# Fitting a nanobody to the helices of a DUF1492 protein

A helical protein surface poses a mixed chemical problem. Nonpolar side chains lie beside charged and polar ones, so a binder must fit the former without stripping water from the latter and leaving them unpartnered. Here the surface belonged to a DUF1492 domain-containing protein from Eubacteriales, and the binder was a nanobody with the usual variable loops, CDR1, CDR2 and CDR3.

Target sequence: MDIKEYLNQIQRYEKVINNKLEEIEHLKLLATSISASAYGIERVQTSGSQDKIGDTIAKLVDAQRELADNVVELMDKKQKLIDVIESVKNPQYYDFLYKRYIEGKKLTVIADEMEYSEEYIKQFHGRAVNYVKEMLNFKS

Starting nanobody: DVQLVESGGGLVQPGGSLRLSCAASESISGIPIMAWYRQGPGEQRELVAVIVRDSITLYADSVKGRFTISRDNAKNMVYLLMSNLRPEDTAVYYCNRGGGNPWGQGTQVTVSS

The two are predicted to dock like this:
Amino acid sequence: MDIKEYLNQIQRYEKVINNKLEEIEHLKLLATSISASAYGIERVQTSGSQDKIGDTIAKLVDAQRELADNVVELMDKKQKLIDVIESVKNPQYYDFLYKRYIEGKKLTVIADEMEYSEEYIKQFHGRAVNYVKEMLNFKS
Amino acid sequence: DVQLVESGGGLVQPGGSLRLSCAASESISGIPIMAWYRQGPGEQRELVAVIVRDSITLYADSVKGRFTISRDNAKNMVYLLMSNLRPEDTAVYYCNRGGGNPWGQGTQVTVSS
């Protein structure tokens, strides 16, 4: 596993979760629209309308289950990454890595908070990542 | 930078109920995941319940059907309603945004047999 992939896994999983949340909201809206249409044809329901409602609800249930699995996995990966960062003895590396990979802040924001220049934060970033790579014995 | 303050713990008999509260120092409406953890004496902190946005909830098997997590984004609150409490639920309970510093002081729940 590449060190960059390892350190960015929280941000990657958060994107997956956000996309799944958007899918769930879309499916909820669709289910409401199908139900309203079926209600507007209230005197005779066709099997087609019930099949569409059932299919949409099944997709919604599946999407919610997938979200639950993704959230559990994210929380586990986040805790494991935090444990790694907590083992960093250099206080400046610790602070930077936490801000960057747990809090998801951009380098310019971190530079302002740590009172570093943009040029220095880029060099600092490389050193902090290399420190973790060596600490964990990652293959390059 | 969101600070979380837990409250509502106490001493309760088996079968009793408690409602834990978690007050956030900042808006939580943009935070998709909020969770409750607990830590018993000499144990590691364990996940108890998770809420994703306003509606999707997950529970540890040991508390399913007895505990209910909810959130009120307007009040910046997260709640844990605990019902049918058992002695093994005795722990310090913590609210968090998915495991990470800072952790609050927590709130002690003691279920005395």

All structures and outcomes here came from computation, and none from measurement. Residues are numbered sequentially along each chain, without an antibody numbering scheme. Each mutant was built from and compared with the reference, meaning the best design so far. The first reference was the starting nanobody, which could not be placed reliably on the target.

## 1. Gly98 to Arg and Asn101 to Gly

Changing Gly98 to Arg and Asn101 to Gly, both in CDR3, was predicted to weaken binding. Neither the mutant nor the reference had a dependable pose, so contacts could not explain the loss.

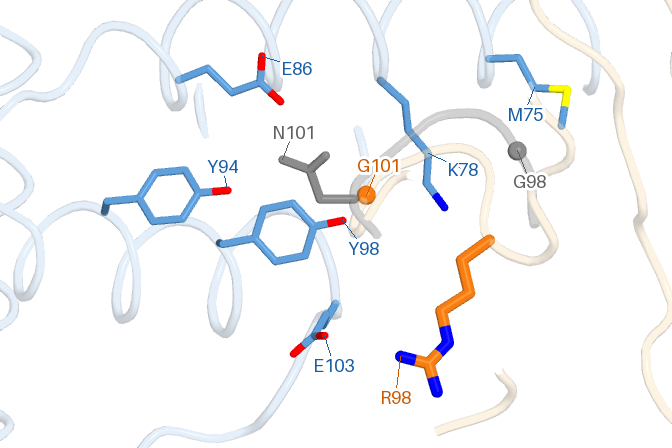
Gly98 to Arg and Asn101 to Gly, with old side chains gray, new ones orange, and target residues including Met75, Lys78 and Tyr98 blue. Here and below, any dashes link polar atoms that lie close in one sampled model; only those that persist from model to model count as bonds in the text.

## 2. Asn101 to Gly

Alone, Asn101 to Gly was predicted to be neutral, and the starting design remained the reference. This suggested that the binder's Arg98 had caused the previous loss, although the pose was still too uncertain to show how.

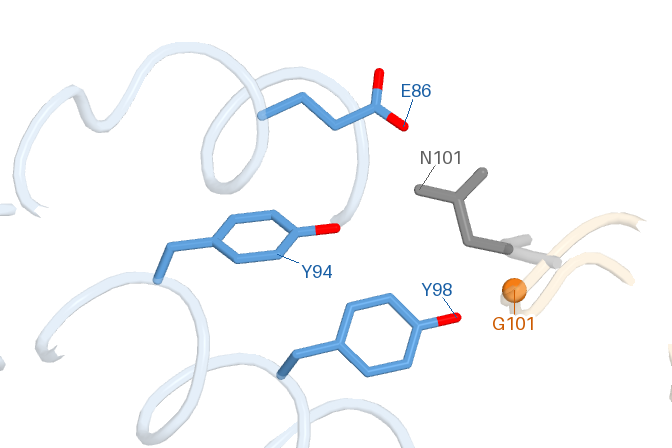
Asn101 to Gly, with target residues Glu86, Tyr94 and Tyr98.

## 3. Ser55 to Ile

With Ser55 to Ile in CDR2, the modelled interface improved greatly. The nanobody now adopted a well-defined pose, with its Ile55 resting against the target's Ile24, Gln64 and Leu67. Serine is small and readily hydrated, whereas isoleucine offers a branched hydrocarbon surface. Covering this largely nonpolar patch probably gave the loop an anchor. The mutant became the reference.

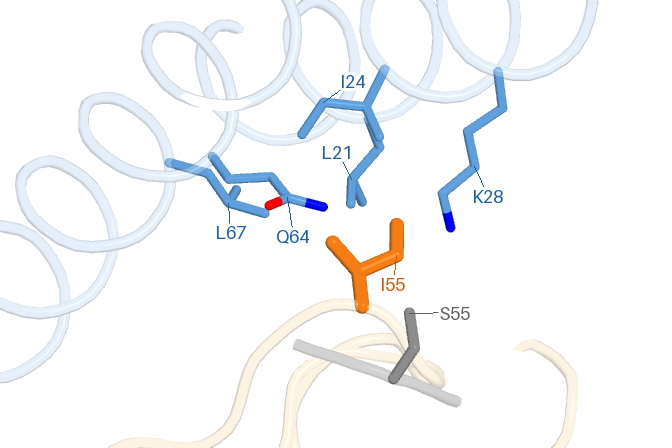
Ser55 to Ile, with target residues including Ile24, Gln64 and Leu67.

## 4. Gly98 to Pro

Gly98 to Pro in CDR3 was predicted to be severely damaging. The glycine had only grazed the target's Met75 and Lys78. Proline lay against target Leu74 and Met75, while the binder's Ile33 and Tyr37 gained contacts with target Ile17 and Met75, respectively. However, binder Asn101 lost its packing against target Tyr98. Proline restricts the backbone and may have reshaped the loop at a cost that the added contacts could not repay.

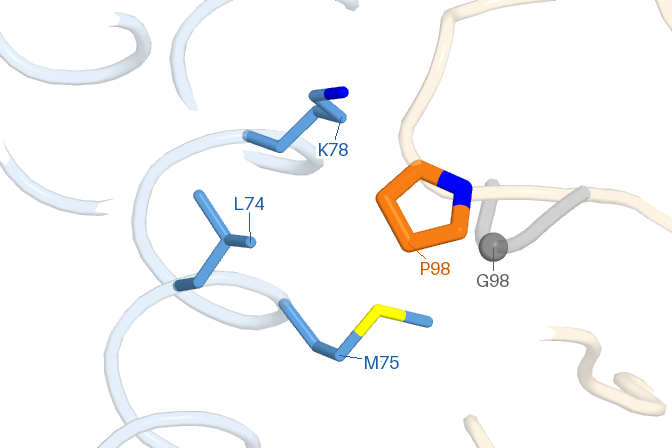
Gly98 to Pro, with target residues Leu74, Met75 and Lys78.

## 5. Pro32 to Lys and Leu58 to Ile

The mutant combining Pro32 to Lys in CDR1 with Leu58 to Ile in CDR2 was predicted to bind more tightly. Lysine settled against the target's Asn18 and Leu21, which proline had scarcely reached. At binder position 58, leucine had met only target Val71, whereas isoleucine also covered Ala68 and Val72. The binder's Val50 gained contact with target Met75 as well.

Lysine's reach and isoleucine's branching near the backbone could each have improved the fit, but neither edit was tested alone. Both were carried forward.

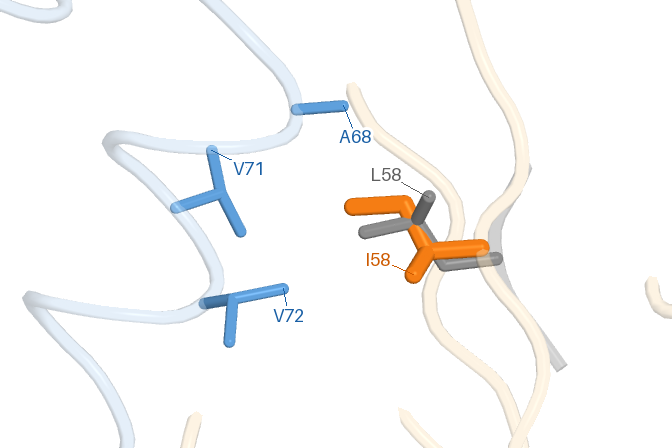
Leu58 to Ile, with target residues Ala68, Val71 and Val72.

## 6. Arg97 to Tyr and Asn101 to Val

The CDR3 edits Arg97 to Tyr and Asn101 to Val were together predicted to be deleterious. Binder position 97 stayed at the fringe of target Lys78. Asn101 had hydrogen-bonded to the target's Glu86 and Tyr94 and engaged its Tyr98 through packing and a backbone hydrogen bond. Valine, whose side chain cannot hydrogen-bond, held no lasting contact. That loss was the likelier cause, even though binder Gly99 picked up a backbone bond to target Tyr98.

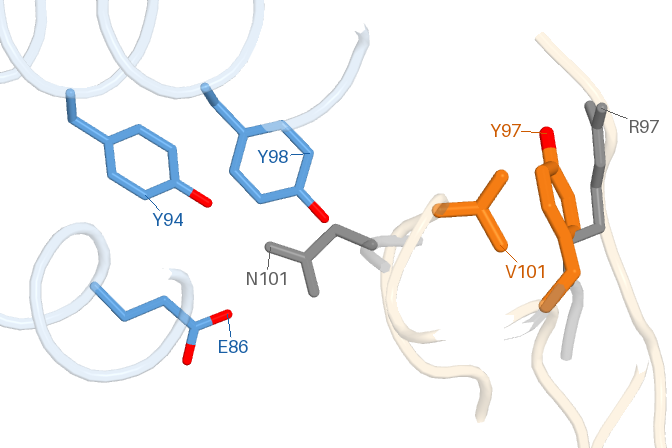
Arg97 to Tyr and Asn101 to Val, with target residues Glu86, Tyr94 and Tyr98.

## 7. Ile58 to Met and Gly100 to Tyr

After Ile58 to Met in CDR2 and Gly100 to Tyr in CDR3, the modelled interface deteriorated. Methionine kept the target's Ala68 and Val71 but lost Val72. Tyrosine leaned on target Lys78 and Glu103, where glycine had only skimmed Lys78, Ile82 and Tyr98. Either a poorer fit of the unbranched methionine or reduced freedom in CDR3 could have been responsible.

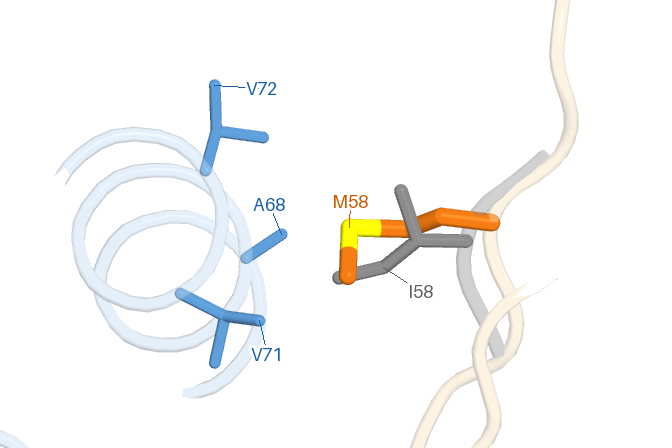
Ile58 to Met, with target residues Ala68, Val71 and Val72.

## 8. Arg53 to Ser and Asn101 to Asp

Pairing Arg53 to Ser in CDR2 with Asn101 to Asp was predicted to weaken binding sharply. Serine hardly reached the target's Leu21, against which arginine had rested. Aspartate lost the asparagine's links to target Glu86, Tyr94 and Tyr98. Although similar in shape, it lacks the amide's donor group and carries a charge that Glu86 would probably repel. A new contact between binder Val52 and target Leu67 did not compensate.

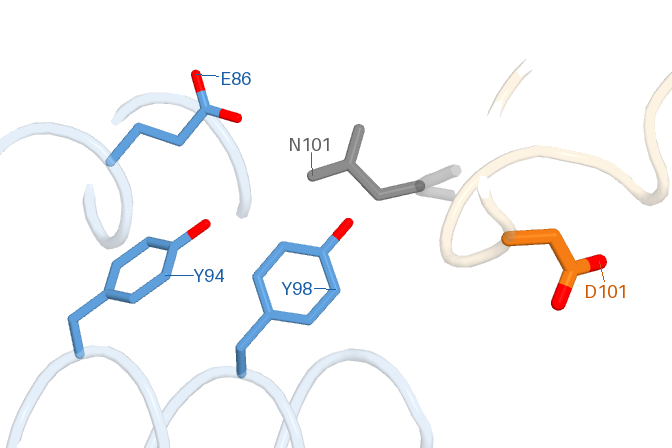
Asn101 to Asp, with target residues Glu86, Tyr94 and Tyr98.

## 9. Ile33 to Leu and Arg53 to Ser

With Ile33 to Leu in CDR1 and Arg53 to Ser, the nanobody was predicted to bind more weakly. Isoleucine had sat against the target's Val71, but leucine only brushed Val71 and Leu74. Serine again fell short of packing with target Leu21, and binder Val50 lost target Met75. Looser packing plausibly explained the result. The previous mutant shared Ser53 and fared worse still, hinting that its Asp101 carried a cost of its own.

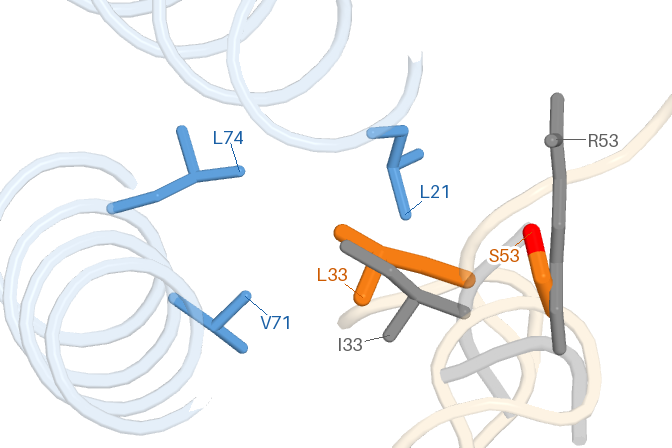
Ile33 to Leu and Arg53 to Ser, with target residues Leu21, Val71 and Leu74.

## 10. Gly98 to Phe

Gly98 to Phe was predicted to be strongly deleterious. The ring lay against the target's Leu74, Met75 and Lys78, where glycine had made little contact, but binder Asn101 lost both its packing and its backbone hydrogen bond with target Tyr98. As with proline, a local gain appeared to disturb a more valuable interaction farther along CDR3.

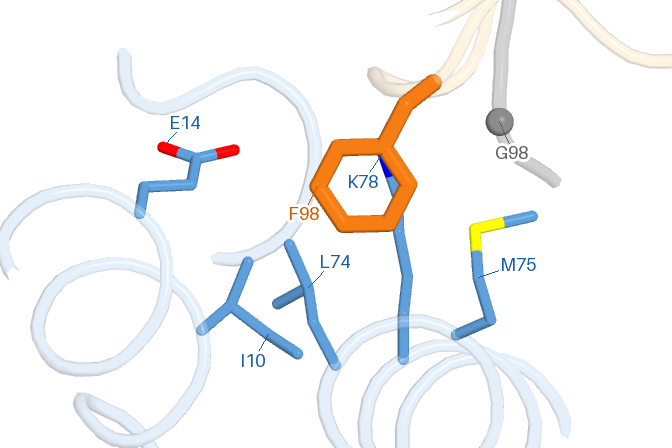
Gly98 to Phe, with target residues including Leu74, Met75 and Lys78.

## 11. Lys32 to Phe and Asn101 to Glu

Lys32 to Phe together with Asn101 to Glu was predicted to be damaging. The pose shifted, with phenylalanine keeping the target's Asn18 but exchanging Leu21 for Glu14, Ile17 and Leu74. Glutamate made only glancing contacts in place of the asparagine's hydrogen bonds.

Elsewhere, binder Ile33 moved from target Val71 to Leu74, and binder Arg53 gained a hydrogen bond to target Asn18. The binder's Ile55 and Ile56 lost target Ile24 and Gln64, respectively, and its Asp1 approached the like-charged target Asp95. So broad a rearrangement could not be assigned to either edit.

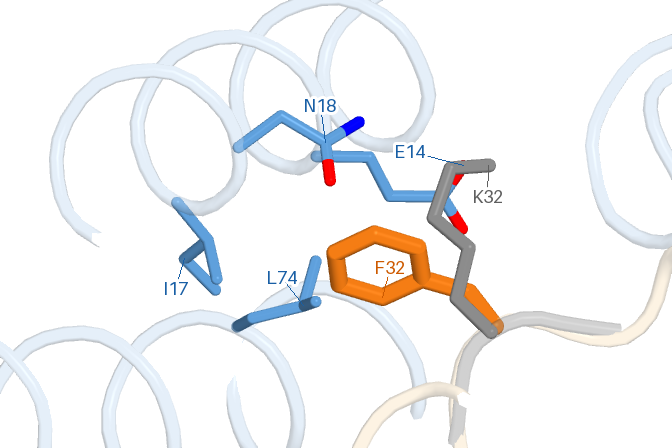
Lys32 to Phe, with the old binder laid onto the new pose beside target Glu14, Ile17, Asn18 and Leu74.

## 12. Gly98 to Asn and Gly99 to Asp

The neighboring CDR3 edits Gly98 to Asn and Gly99 to Asp made the modelled interface deteriorate. Asparagine met the target's Met75 and formed a backbone hydrogen bond to its Lys78, while aspartate made only marginal contacts. Binder Lys32 also gained a salt bridge with target Glu14. Once again, though, binder Asn101 lost its hold on target Tyr98, which may have outweighed these gains.

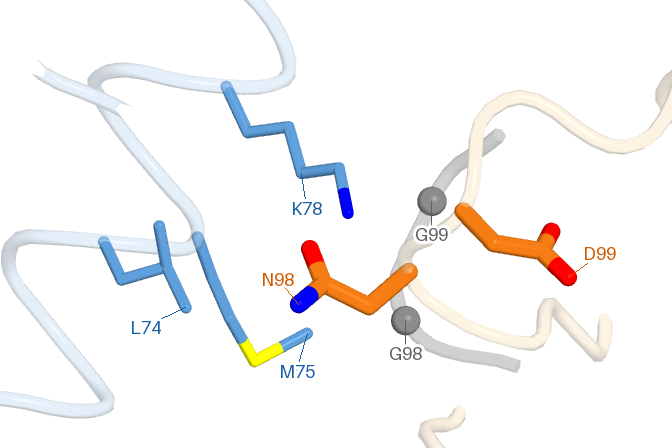
Gly98 to Asn and Gly99 to Asp, with target residues Leu74, Met75 and Lys78.

## 13. Arg53 to Lys and Ile56 to Met

In CDR2, Arg53 to Lys and Ile56 to Met were jointly predicted to weaken binding. Lysine preserved the contact with the target's Leu21. Methionine retained target Leu67 and Ala68 but lost Gln64. This pointed tentatively to the shape of isoleucine mattering at binder position 56, though that edit was not isolated.

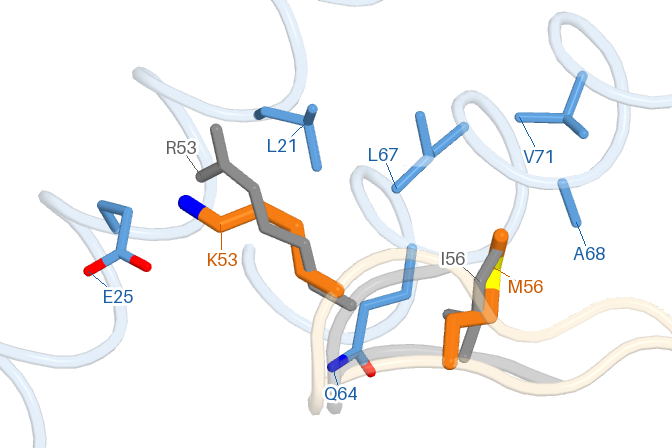
Arg53 to Lys and Ile56 to Met, with target residues including Leu21, Gln64, Leu67 and Ala68.

## 14. Gly99 to Asp

By itself, Gly99 to Asp was predicted to be deleterious. It traded faint contacts with the target's Gln79 and Ile82 for faint ones with Lys78 and Ile102. Binder Asn101 lost its packing and backbone bond with target Tyr98, although binder Gly100 gained a backbone bond there. Aspartate was thus enough to disturb the modelled loop without an edit at position 98, perhaps because the loop needed glycine's flexibility.

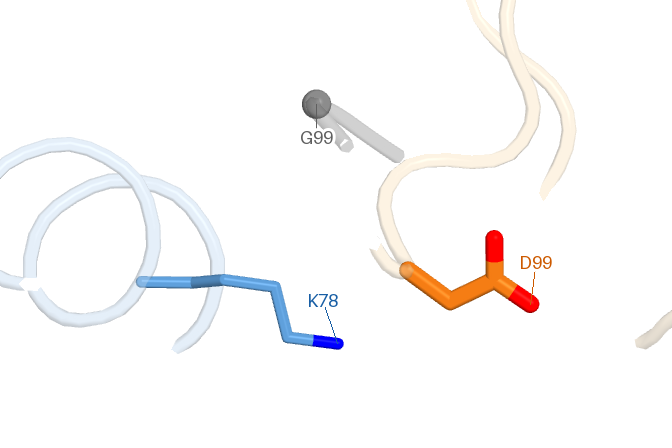
Gly99 to Asp, with the old binder laid onto the new pose beside target Lys78.

## 15. Gly98 to Pro and Asn101 to Arg

Combining Gly98 to Pro with Asn101 to Arg was predicted to be advantageous. Arginine gave up the hydrogen bonds to the target's Glu86 and Tyr94, but formed salt bridges with Asp95 and Glu103 while still lying against Tyr98. Proline rested on target Met75, with a backbone hydrogen bond to Lys78, and binder Gly99 now supplied the backbone bond to target Tyr98.

Proline had been severely damaging in an earlier reference that carried Asn101. The long, positive arginine may have suited a loop shape that asparagine could not exploit. However, arginine was never tested alone, and binder positions 32 and 58 had also changed in the meantime. Both edits entered the reference.

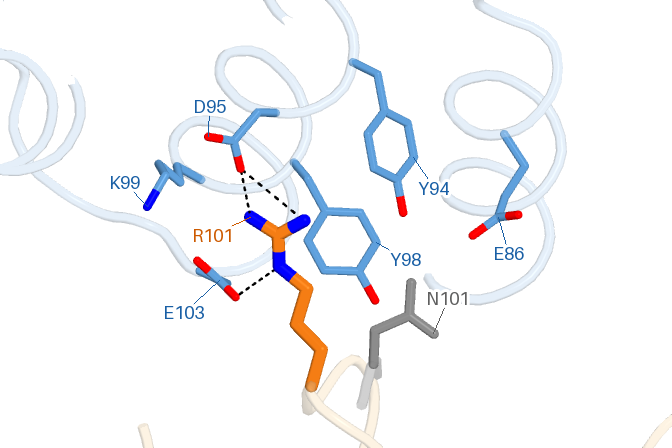
Asn101 to Arg, with target residues including Asp95, Tyr98 and Glu103.

## 16. Ile55 to Thr and Arg101 to Met

The mutant carrying Ile55 to Thr and Arg101 to Met was predicted to bind far more weakly. Threonine left the target's Ile24 and Gln64 and merely grazed Lys28. Uncharged methionine lost the salt bridges to target Asp95 and Glu103 and scarcely met Tyr98. Although binder Val52 gained contact with target Leu21, loosening CDR2 and CDR3 together probably accounted for the large decline.

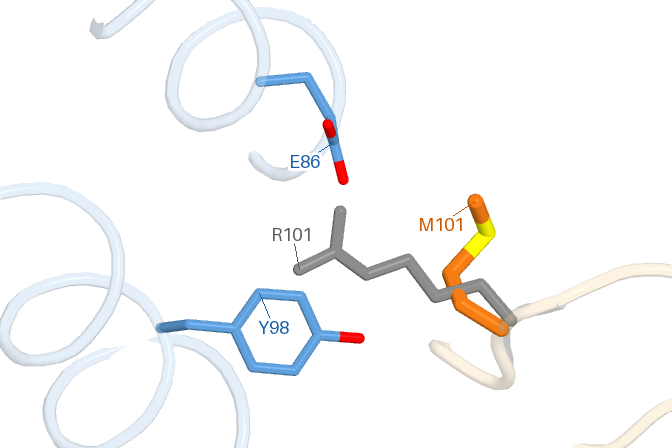
Arg101 to Met, with the old binder laid onto the new pose beside target Glu86 and Tyr98.

## 17. Ile55 to Ser

Reverting Ile55 to Ser was predicted to weaken binding. Like threonine, serine exchanged packing against the target's Ile24 and Gln64 for a slight touch on Lys28, and neighboring binder Ile56 lost target Ala68. This supported the idea of a hydrophobic anchor at position 55. The decline was smaller than in the previous mutant, consistent with an added cost there from removing Arg101.

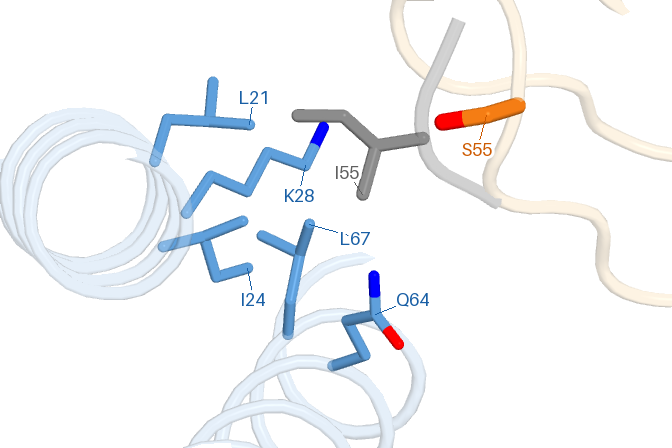
Ile55 to Ser, with target residues including Ile24, Lys28 and Gln64.

## 18. Gly99 to Ser

With Gly99 to Ser, the modelled interface deteriorated. Serine gained packing against the target's Ile102, but the glycine's backbone hydrogen bond to target Tyr98 disappeared, as did the one between binder Pro98 and target Lys78. Even a small side chain seemed to upset this turn, so the reference was retained.

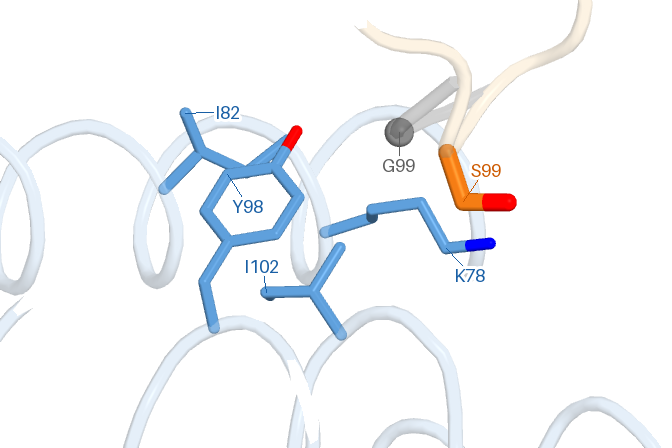
Gly99 to Ser, with target residues Lys78, Ile82, Tyr98 and Ile102.

## The final design

The best design was mutant 15, which differed from the start by Pro32 to Lys, Ser55 to Ile, Leu58 to Ile, Gly98 to Pro and Asn101 to Arg. Its interface was modelled with confidence, and it was predicted to bind far more tightly than the starting nanobody.

Final sequence: DVQLVESGGGLVQPGGSLRLSCAASESISGIKIMAWYRQGPGEQRELVAVIVRDIITIYADSVKGRFTISRDNAKNMVYLLMSNLRPEDTAVYYCNRPGGRPWGQGTQVTVSS

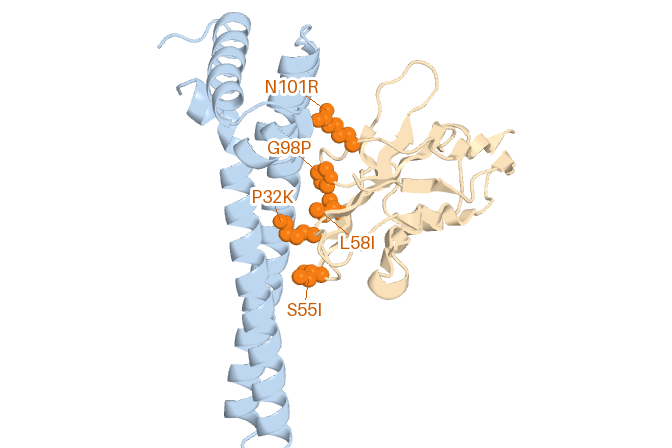
The final complex, with the target pale blue, the binder pale orange, and side chains that differ from the start as orange spheres.

## What this target wants from a binder

The predictions favored branched hydrophobic side chains across the target's nonpolar helical face. Binder Ile55, against target Ile24 and Gln64, had the clearest support. The binder's Ile33, Val52, Ile56 and Ile58 covered the target helix from Gln64 to Val72, while its Val50 and framework Leu47 met target Met75. Long side chains at binder positions 32 and 53 reached target Leu21, with Lys32 also hydrogen-bonding to target Asn18.

In CDR3, the favored arrangement combined Pro98, a flexible Gly99 and a positive Arg101, engaging the target's Tyr98 and its acidic Asp95 and Glu103. The predictions argued against small polar residues at binder position 55, against replacing Gly99, and against replacing Gly98 while keeping Asn101. On evidence from paired edits only, they also disfavored acidic or nonpolar residues at 101, methionine at 56 or 58, and serine at 53. Extra packing was not favored when it cost CDR3 its hold on the target's Tyr98.